Editing a nanobody loop by loop against a DUF1858 domain-containing protein

The patch of target that this binder covers is mostly greasy, built from helices and the loops beside them, with several positively charged lysines among the oily side chains. The target is a DUF1858 domain-containing protein from Lactobacillaceae, and the chain shown may be one domain of it. The binder is a nanobody, a single antibody domain that reaches its target mainly through three variable loops. Nothing here was measured at the bench: the structures and the outcomes are all computed.

Target sequence: MSQKVIDFEVPIHQLAQEYPDFVDIMYSIGFTKIKVPGMLNTVGKIINLKKGSKAMGIPQDKIAQAFEERGYELKNYDQ
Starting nanobody sequence: QVQLVESGGGLVQPGRSLRLSCAASGYDNFDLYTAWYRQAPGKQRELVASIILGVLTKYADSVKGRFTISRDNGKNTVYLQMNSLKPEDTAVYYCNVGGGQYWGQGTQVTVSS

Structure prediction before any mutation:
């Protein structure tokens, strides 16, 4: 049941492939560039959530809360 | 019709500086990923510096502290400031956008006594 894990150190491309709601969740909290065509297949293979948090100015705590509210466990999330 | 135009290369003495420019047209996502690569004769093309989402920079170890990648706010232009040039920096320098999708024609940098 609770097999949903968001690893903050894997490429966001991988997370988007694994979880159908990943992109919409990230968009909803302000990571709107995630829907730019080509973003996931280029930049998304290079950056993880830690780097995406820094680049977009979205606190890691906000990302963590959004996924925890949806039943995800977190991995490699540093407070 | 994506076009990337590099400029600013030349022949300089060791220890001097050059500033490379890459101007892009026909590409709407310039701010996602922009990079400078270089290729010396007989060697593979290598990453020199990249800037991702306008803020995340990376540098090859061989250029850290000497080279700076930057963008012009409001223009589709990326720069590479190259200070303290060494003979091993001699190469053709290429601008790249779209994570390898688009490449410029290159500009020659030669560092020689």
């Amino acid at each position: 049941m609770s097999q949903k894990v968001i690893d903050f150190e894997v490429p966001i491309h991988q997370l988007a492939q694994e979880y159908p709601d990943f992109v919409d969740i990230m968009y909803s909290i302000g990571f709107t560039k995630i829907k730019v065509p080509g973003m996931l297949n280029t930049v998304g293979k290079i950056i993880n959530l830690k780097k995406g948090s820094k680049a977009m100015g979205i606190p890691q705590d906000k990302i963590a809360q959004a996924f925890e509210e949806r039943g995800y466990e977190l991995k490699n999330y540093d407070q | 019709q994506v076009q990337l135009v590099e400029s600013g290369g030349g022949l300089v003495q060791p220890g001097r500086s050059l500033r490379l420019s890459c101007a892009a047209s026909g590409y709407d996502n310039f701010d996602l990923y922009t990079a400078w690569y270089r290729q010396a004769p007989g060697k593979q093309r290598e990453l020199v510096a990249s800037i991702i989402l306008g803020v995340l920079t990376k540098y090859a170890d061989s250029v850290k502290g000497r080279f700076t990648i930057s963008r012009d706010n409001g223009k589709n232009t990326v720069y590479l400031q190259m200070n303290s040039l060494k003979p091993e920096d001699t190469a053709v320098y290429y601008c790249n956008v779209g994570g390898g999708q688009y490449w410029g024609q290159g500009t020659q940098v030669t560092v020689s006594s």

Residues are numbered straight along each chain, not by an antibody scheme. On the target, the helices of the patch supply K33, M39, T42, V43, I46, K51, K54, A55 and M56, while F31, V36, P37, I47 and G57 sit in loops. On the binder, the edits below fall in the first loop (positions 29 to 33), the second (52 to 58) and the third (98 and 99). The starting sequence has no reliably predicted placement on the target, so its contacts can't be read. It serves as the first parent sequence, and each round edits the best sequence so far.

What does an edit from N to Y at position 29, in the first loop, do? It is predicted to be neutral, ranking about level with the parent. Tyrosine is larger and aromatic where asparagine is small and polar, but neither version is placed reliably on the target, so no contacts explain the result. The parent sequence keeps N29.

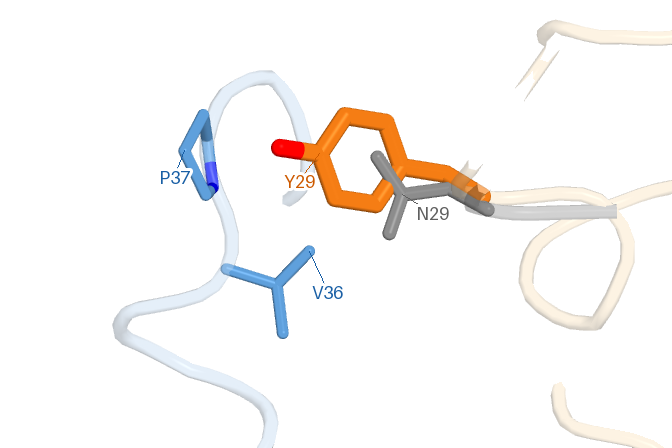
N29Y in close-up, with the old side chain in gray, the new one in orange and target residues V36 and P37 in blue. In every panel, a dashed line is a polar contact in that particular model; the text goes by what most predictions agree on, which may be fewer bonds.

What if the third loop changes from G to V at position 99? The edited sequence is a far better predicted binder. The parent had no dependable placement, whereas V99 now sits against the target's T42 and I46. Glycine has no side chain to offer, so a likely reason is that valine supplies a greasy surface for I46. V99 joins the parent sequence.

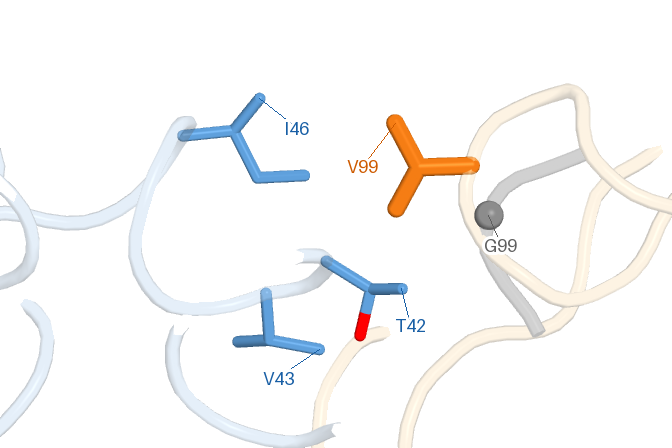
G99V beside target residues T42, V43 and I46.

Near the end of the second loop, what follows from an edit of K to E at position 58? Predicted affinity increases. K58 had no steady partner on the target, while E58 forms a salt bridge with the target's K51. Opposite charges attract, which probably favors glutamate here over a lysine facing another lysine. Elsewhere, the binder's L53 gains packing on F31 and a backbone hydrogen bond to K33, while I52 loses its contact with V43. E58 is carried forward.

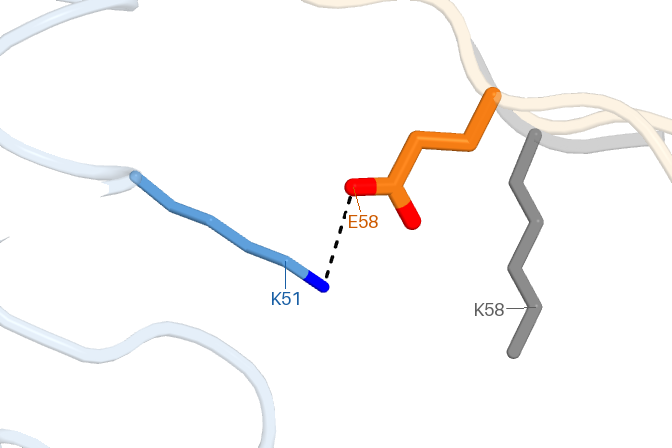
K58E beside target residue K51.

Can the second loop take V to W at position 55? This one ranks worse. V55 rests on the target's A55, and W55 keeps that contact while its side chain adds a hydrogen bond to the A55 backbone. On paper that is a gain, so the listed contacts don't account for the drop. The parent sequence keeps V55.

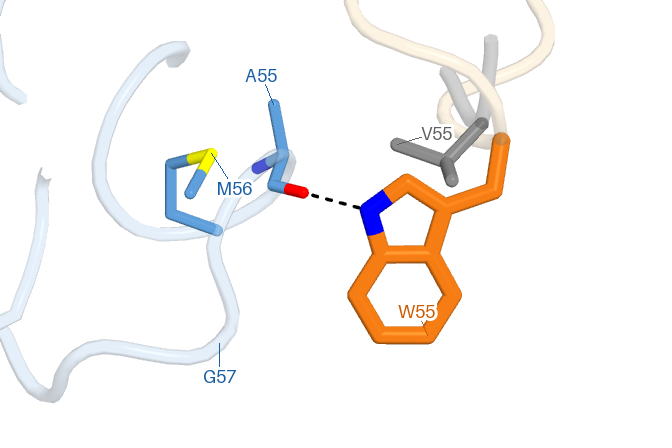
V55W beside target residues A55, M56 and G57.

How does the second loop respond to L becoming V at position 53? The result is a poorer predicted binder. L53 touches F31, K33, M39 and V43, and its backbone hydrogen-bonds to K33. V53 still meets K33 and M39 and picks up M56, but F31, V43 and the hydrogen bond are gone. The shorter side chain probably covers less of this greasy area. L53 stays in the parent.

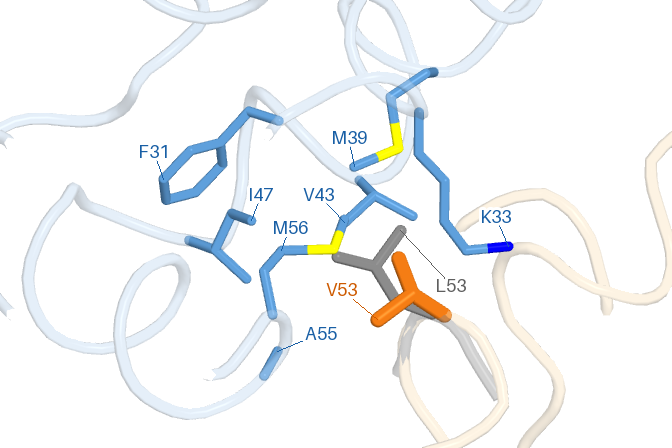
L53V beside target residues F31, K33, M39, V43, I47, A55 and M56.

What about L to F at position 56, also in the second loop? The edit is expected to reduce affinity. L56 lies against the target's K54 and A55; F56 keeps K54, gains K51 and gives up A55. Perhaps the flat ring suits the small alanine less well than leucine does, though the contacts show only a modest shift. The parent sequence is unchanged.

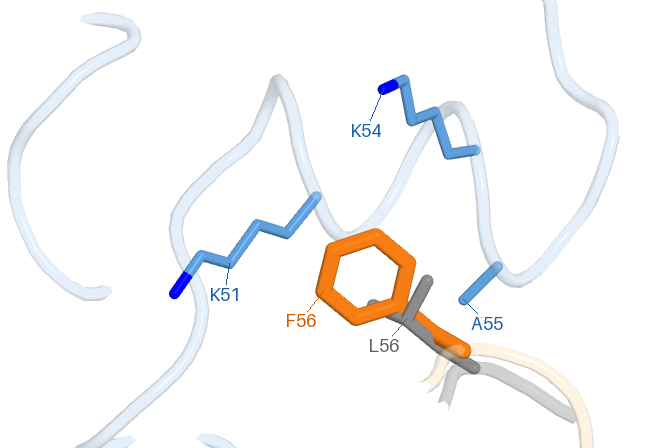
L56F beside target residues K51, K54 and A55.

Now two edits together: what happens when L becomes I at position 32, in the first loop, and L becomes Y at position 53, in the second? The pair is predicted to be strongly deleterious. In the parent, L32 packs against M39, and L53 makes the broad set of contacts already described. With both edits, neither residue has a trustworthy position on the target. This round can't say which edit does the harm, and the parent keeps both leucines.

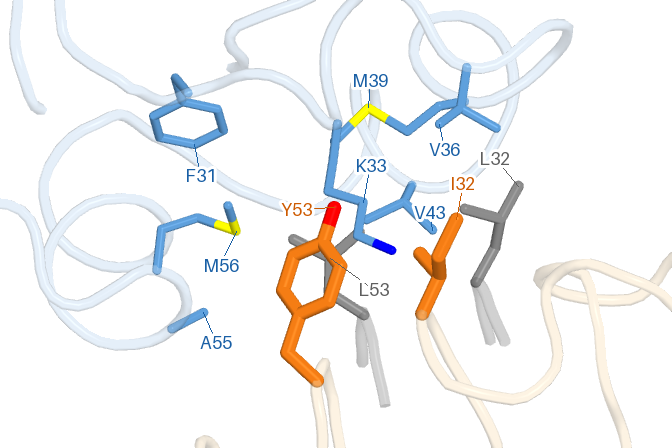
L32I and L53Y beside target residues F31, K33, V36, M39, V43, A55 and M56.

Would position 53 accept a much larger side chain, L to W? It ranks far worse. W53 holds every packing contact that L53 had and adds I47, A55 and M56, but the backbone hydrogen bond to K33 disappears. More contacts don't mean a better prediction here; one possible reason is that tryptophan is simply too bulky for the space leucine fills. L53 remains.

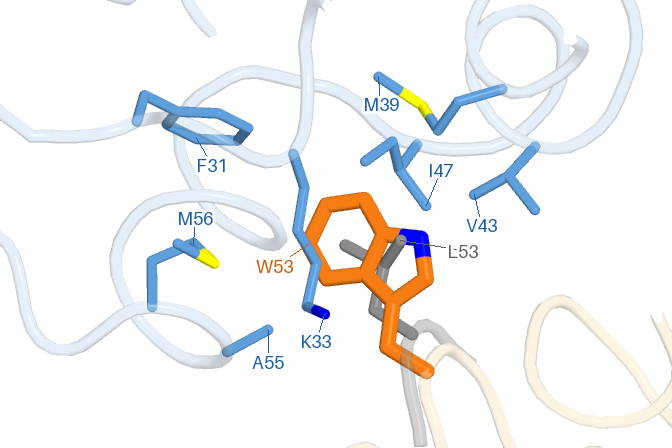
L53W beside target residues F31, K33, M39, V43, I47, A55 and M56.

What does I to N at position 52, in the second loop, bring? Predicted affinity decreases. I52 packs on the target's I47. N52 still reaches I47 and also touches V43, and neighboring L53 gains I47 as well. The number of neighbors is therefore not the problem; more likely, a polar side chain is a poor match for these two greasy ones. The parent sequence keeps I52.

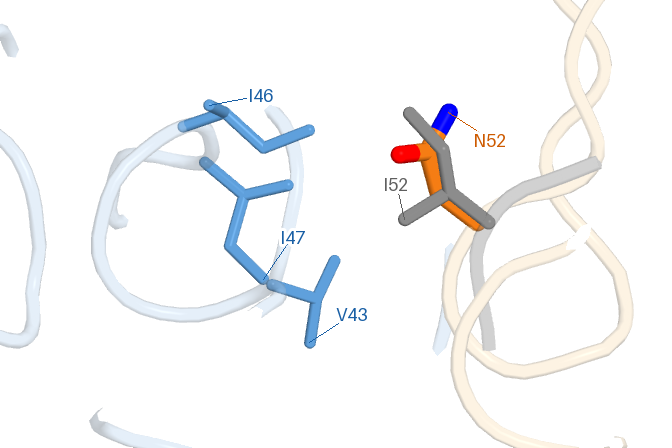
I52N beside target residues V43, I46 and I47.

Leucine and isoleucine have the same atoms in a different arrangement, so does L to I matter at position 53? It does, and the edited sequence is a poorer predicted binder. I53 still packs on K33 and V43 but loses F31, M39 and the backbone hydrogen bond to K33. The branch closer to the backbone may keep isoleucine from spreading as widely as leucine. The parent stands.

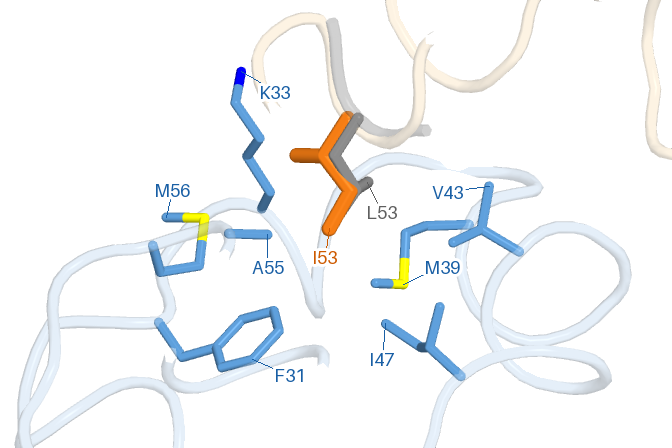
L53I beside target residues F31, K33, M39, V43, I47, A55 and M56.

What if the L to Y edit at position 53 is made by itself? The outcome is again far worse, so this edit alone is enough for a large predicted loss, and the part played by L32I in the earlier pair stays open. Of L53's packing partners, Y53 retains only K33, and the backbone hydrogen bond goes too. Nearby, I52 trades I47 for V43. Tyrosine's polar hydroxyl is probably unwelcome in so greasy a setting. L53 is kept.

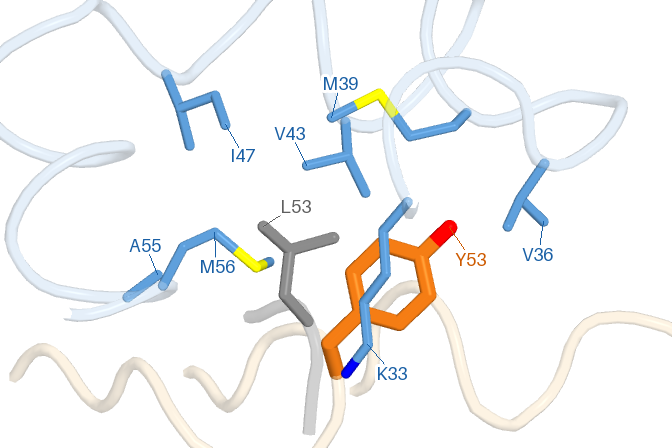
L53Y beside target residues K33, V36, M39, V43, I47, A55 and M56.

Two loops change again: what becomes of Y to V at position 33, in the first, with L to W at position 56, in the second? Together they make a far poorer predicted binder. Y33 had packed on the target's I46, and L56 on K54 and A55; after the edits, neither has a reliable placement. The loss belongs to the pair, with no way to divide it. The parent sequence is unchanged.

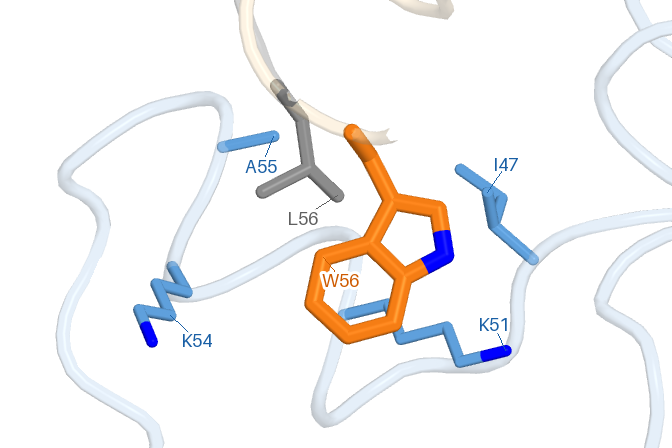
L56W, from the round that also carries Y33V, beside target residues I47, K51, K54 and A55.

How does the first loop fare with L to D at position 32? It ranks worse. L32 packs on M39, while D32 makes only fleeting contact with V36, M39 and V43. All three are greasy, so a negative charge likely gains little from them. L32 stays.

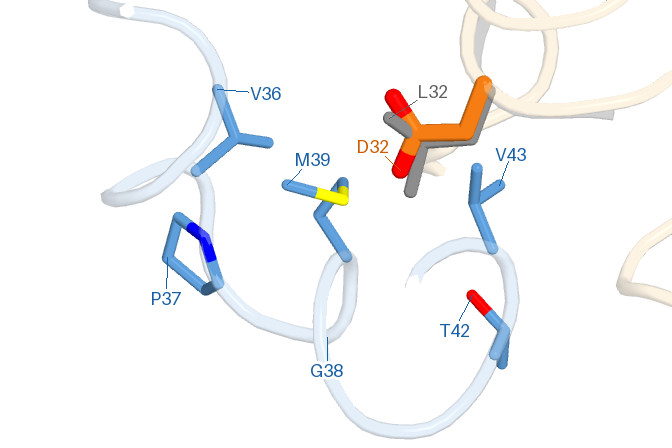
L32D beside target residues V36, P37, G38, M39, T42 and V43.

And Y to N at position 33, next door? The edit is predicted to be deleterious. Y33 packs on I46, but N33 manages only a glancing touch on V43, even though I52 moves in against I46. Asparagine is smaller, polar and not aromatic, so it probably can't replace tyrosine's broad ring. The parent keeps Y33.

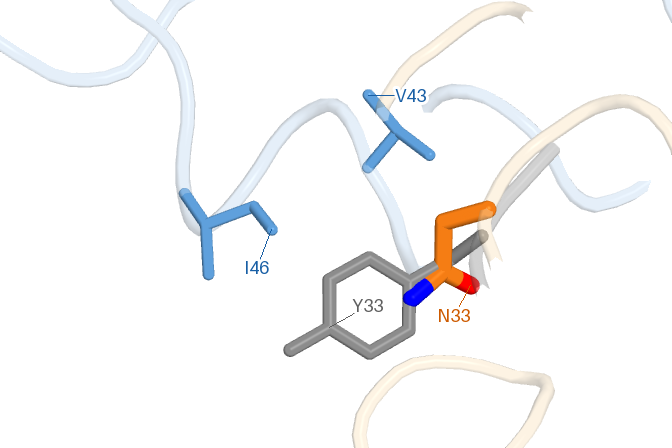
Y33N beside target residues V43 and I46.

Since I46 is greasy, might Y to I at position 33 suit it? The prediction is far worse. I33 keeps I46 and adds V43, and I52 gains V43 too. The visible cost lies elsewhere: L53 loses its packing on F31 and its backbone hydrogen bond to K33. Losing the aromatic ring may be what unsettles the arrangement, but the contacts don't prove it. Y33 remains in the parent.

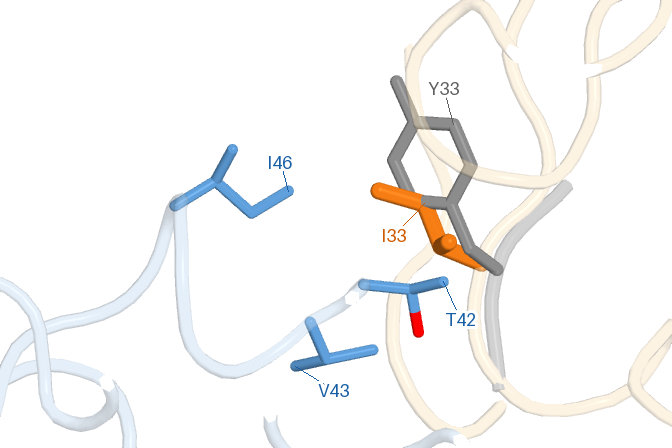
Y33I beside target residues T42, V43 and I46.

What if G becomes K at position 54 while V becomes W at position 55, side by side in the second loop? This pair is a far better predicted binder. G54 had no steady contact; the binder's K54 now packs on M56, and W55 packs on A55 and M56. Both form backbone-to-backbone hydrogen bonds with the target's A55. In the first loop, D31 gains a salt bridge with K33, although L53 gives up its backbone hydrogen bond to that lysine. The same parent ranked worse with W55 alone, so tryptophan's benefit depends on its new neighbor; K54 alone is untested. Both edits enter the parent sequence.

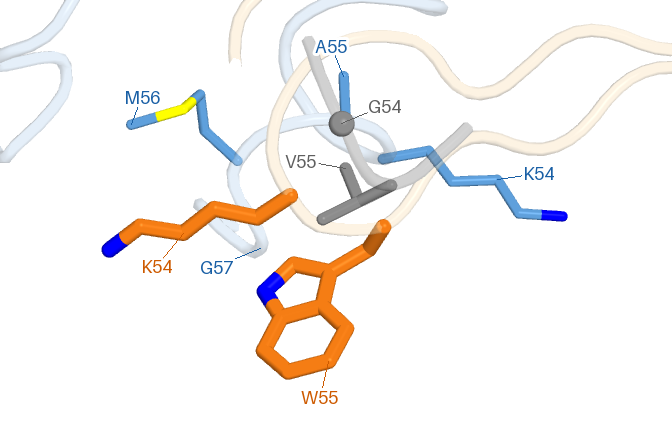
G54K and V55W beside target residues K54, A55, M56 and G57.

With that new parent, what does L to Y at position 56 do? It is expected to reduce affinity. L56 now packs on K51, K54 and A55, and Y56 touches the same three. The contacts therefore don't explain the drop. L56 is retained.

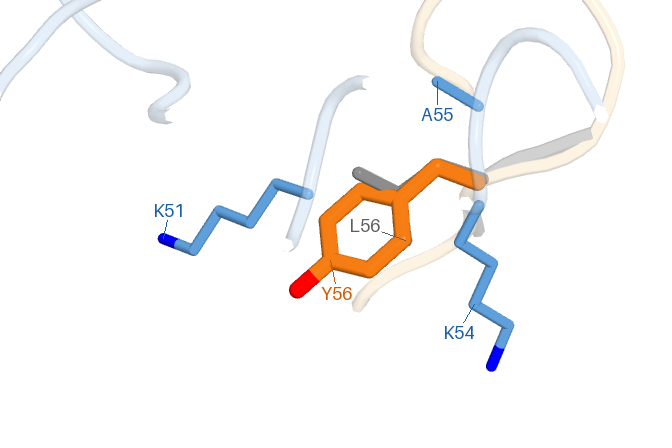
L56Y beside target residues K51, K54 and A55.

What follows from L to N at position 56 in the second loop, together with G to I at position 98 in the third? Predicted affinity decreases sharply. L56 had its three packing partners, while G98 only grazed T42. After the edits, neither residue is placed with any confidence. Asparagine gives up leucine's greasy surface and isoleucine adds bulk, but the two effects can't be separated. The parent sequence stands.

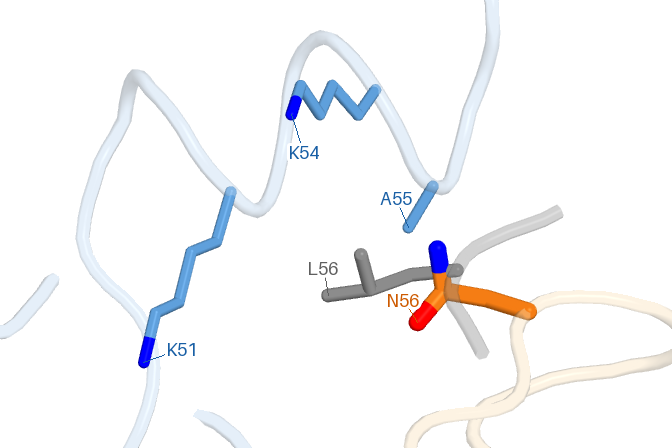
L56N, from the round that also carries G98I, beside target residues K51, K54 and A55.

The best sequence overall is therefore the parent that carries G54K, V55W, K58E and G99V, and it ranks far better than the starting one, with a confidently predicted interface.

Final nanobody sequence: QVQLVESGGGLVQPGRSLRLSCAASGYDNFDLYTAWYRQAPGKQRELVASIILKWLTEYADSVKGRFTISRDNGKNTVYLQMNSLKPEDTAVYYCNVGVGQYWGQGTQVTVSS

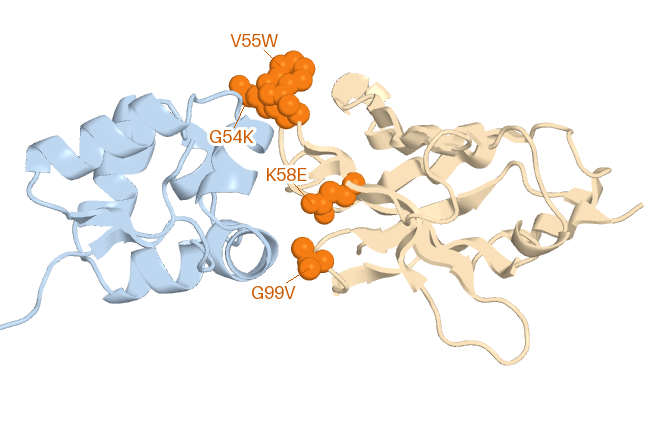
The whole final complex, with the target in pale blue, the binder in pale orange and the side chains that differ from the start as orange spheres.

What does this target want from a binder? The predictions favor a greasy center with charges placed to meet its lysines. At position 53 they favor leucine, which packs on F31, K33, M39, V43, A55 and M56 in the final model; valine, isoleucine, tyrosine and tryptophan all rank worse. Its backbone hydrogen bond to K33 can't be essential, since the best sequence lacks it. Position 52 favors greasy isoleucine against I47 over asparagine, and position 32 favors leucine against V36 and M39 over aspartate. Position 33 favors tyrosine on I46, with asparagine and isoleucine both poorer.

Position 56 favors leucine over phenylalanine or tyrosine; tryptophan and asparagine there were tried only alongside other edits. Valine at position 99 covers T42, V43 and I46. Lysine at 54 and tryptophan at 55 are favored as a pair, not as proven single gains. Negative charge is favored where a lysine waits: E58 meets K51, and D31 meets K33. N29's side chain hydrogen-bonds to the P37 backbone, but its one edit was tried before any reliable placement existed, so its worth is unclear.

What the predictions advise against is polar or charged side chains facing the greasy residues, and swaps at position 53 judged by contact number alone.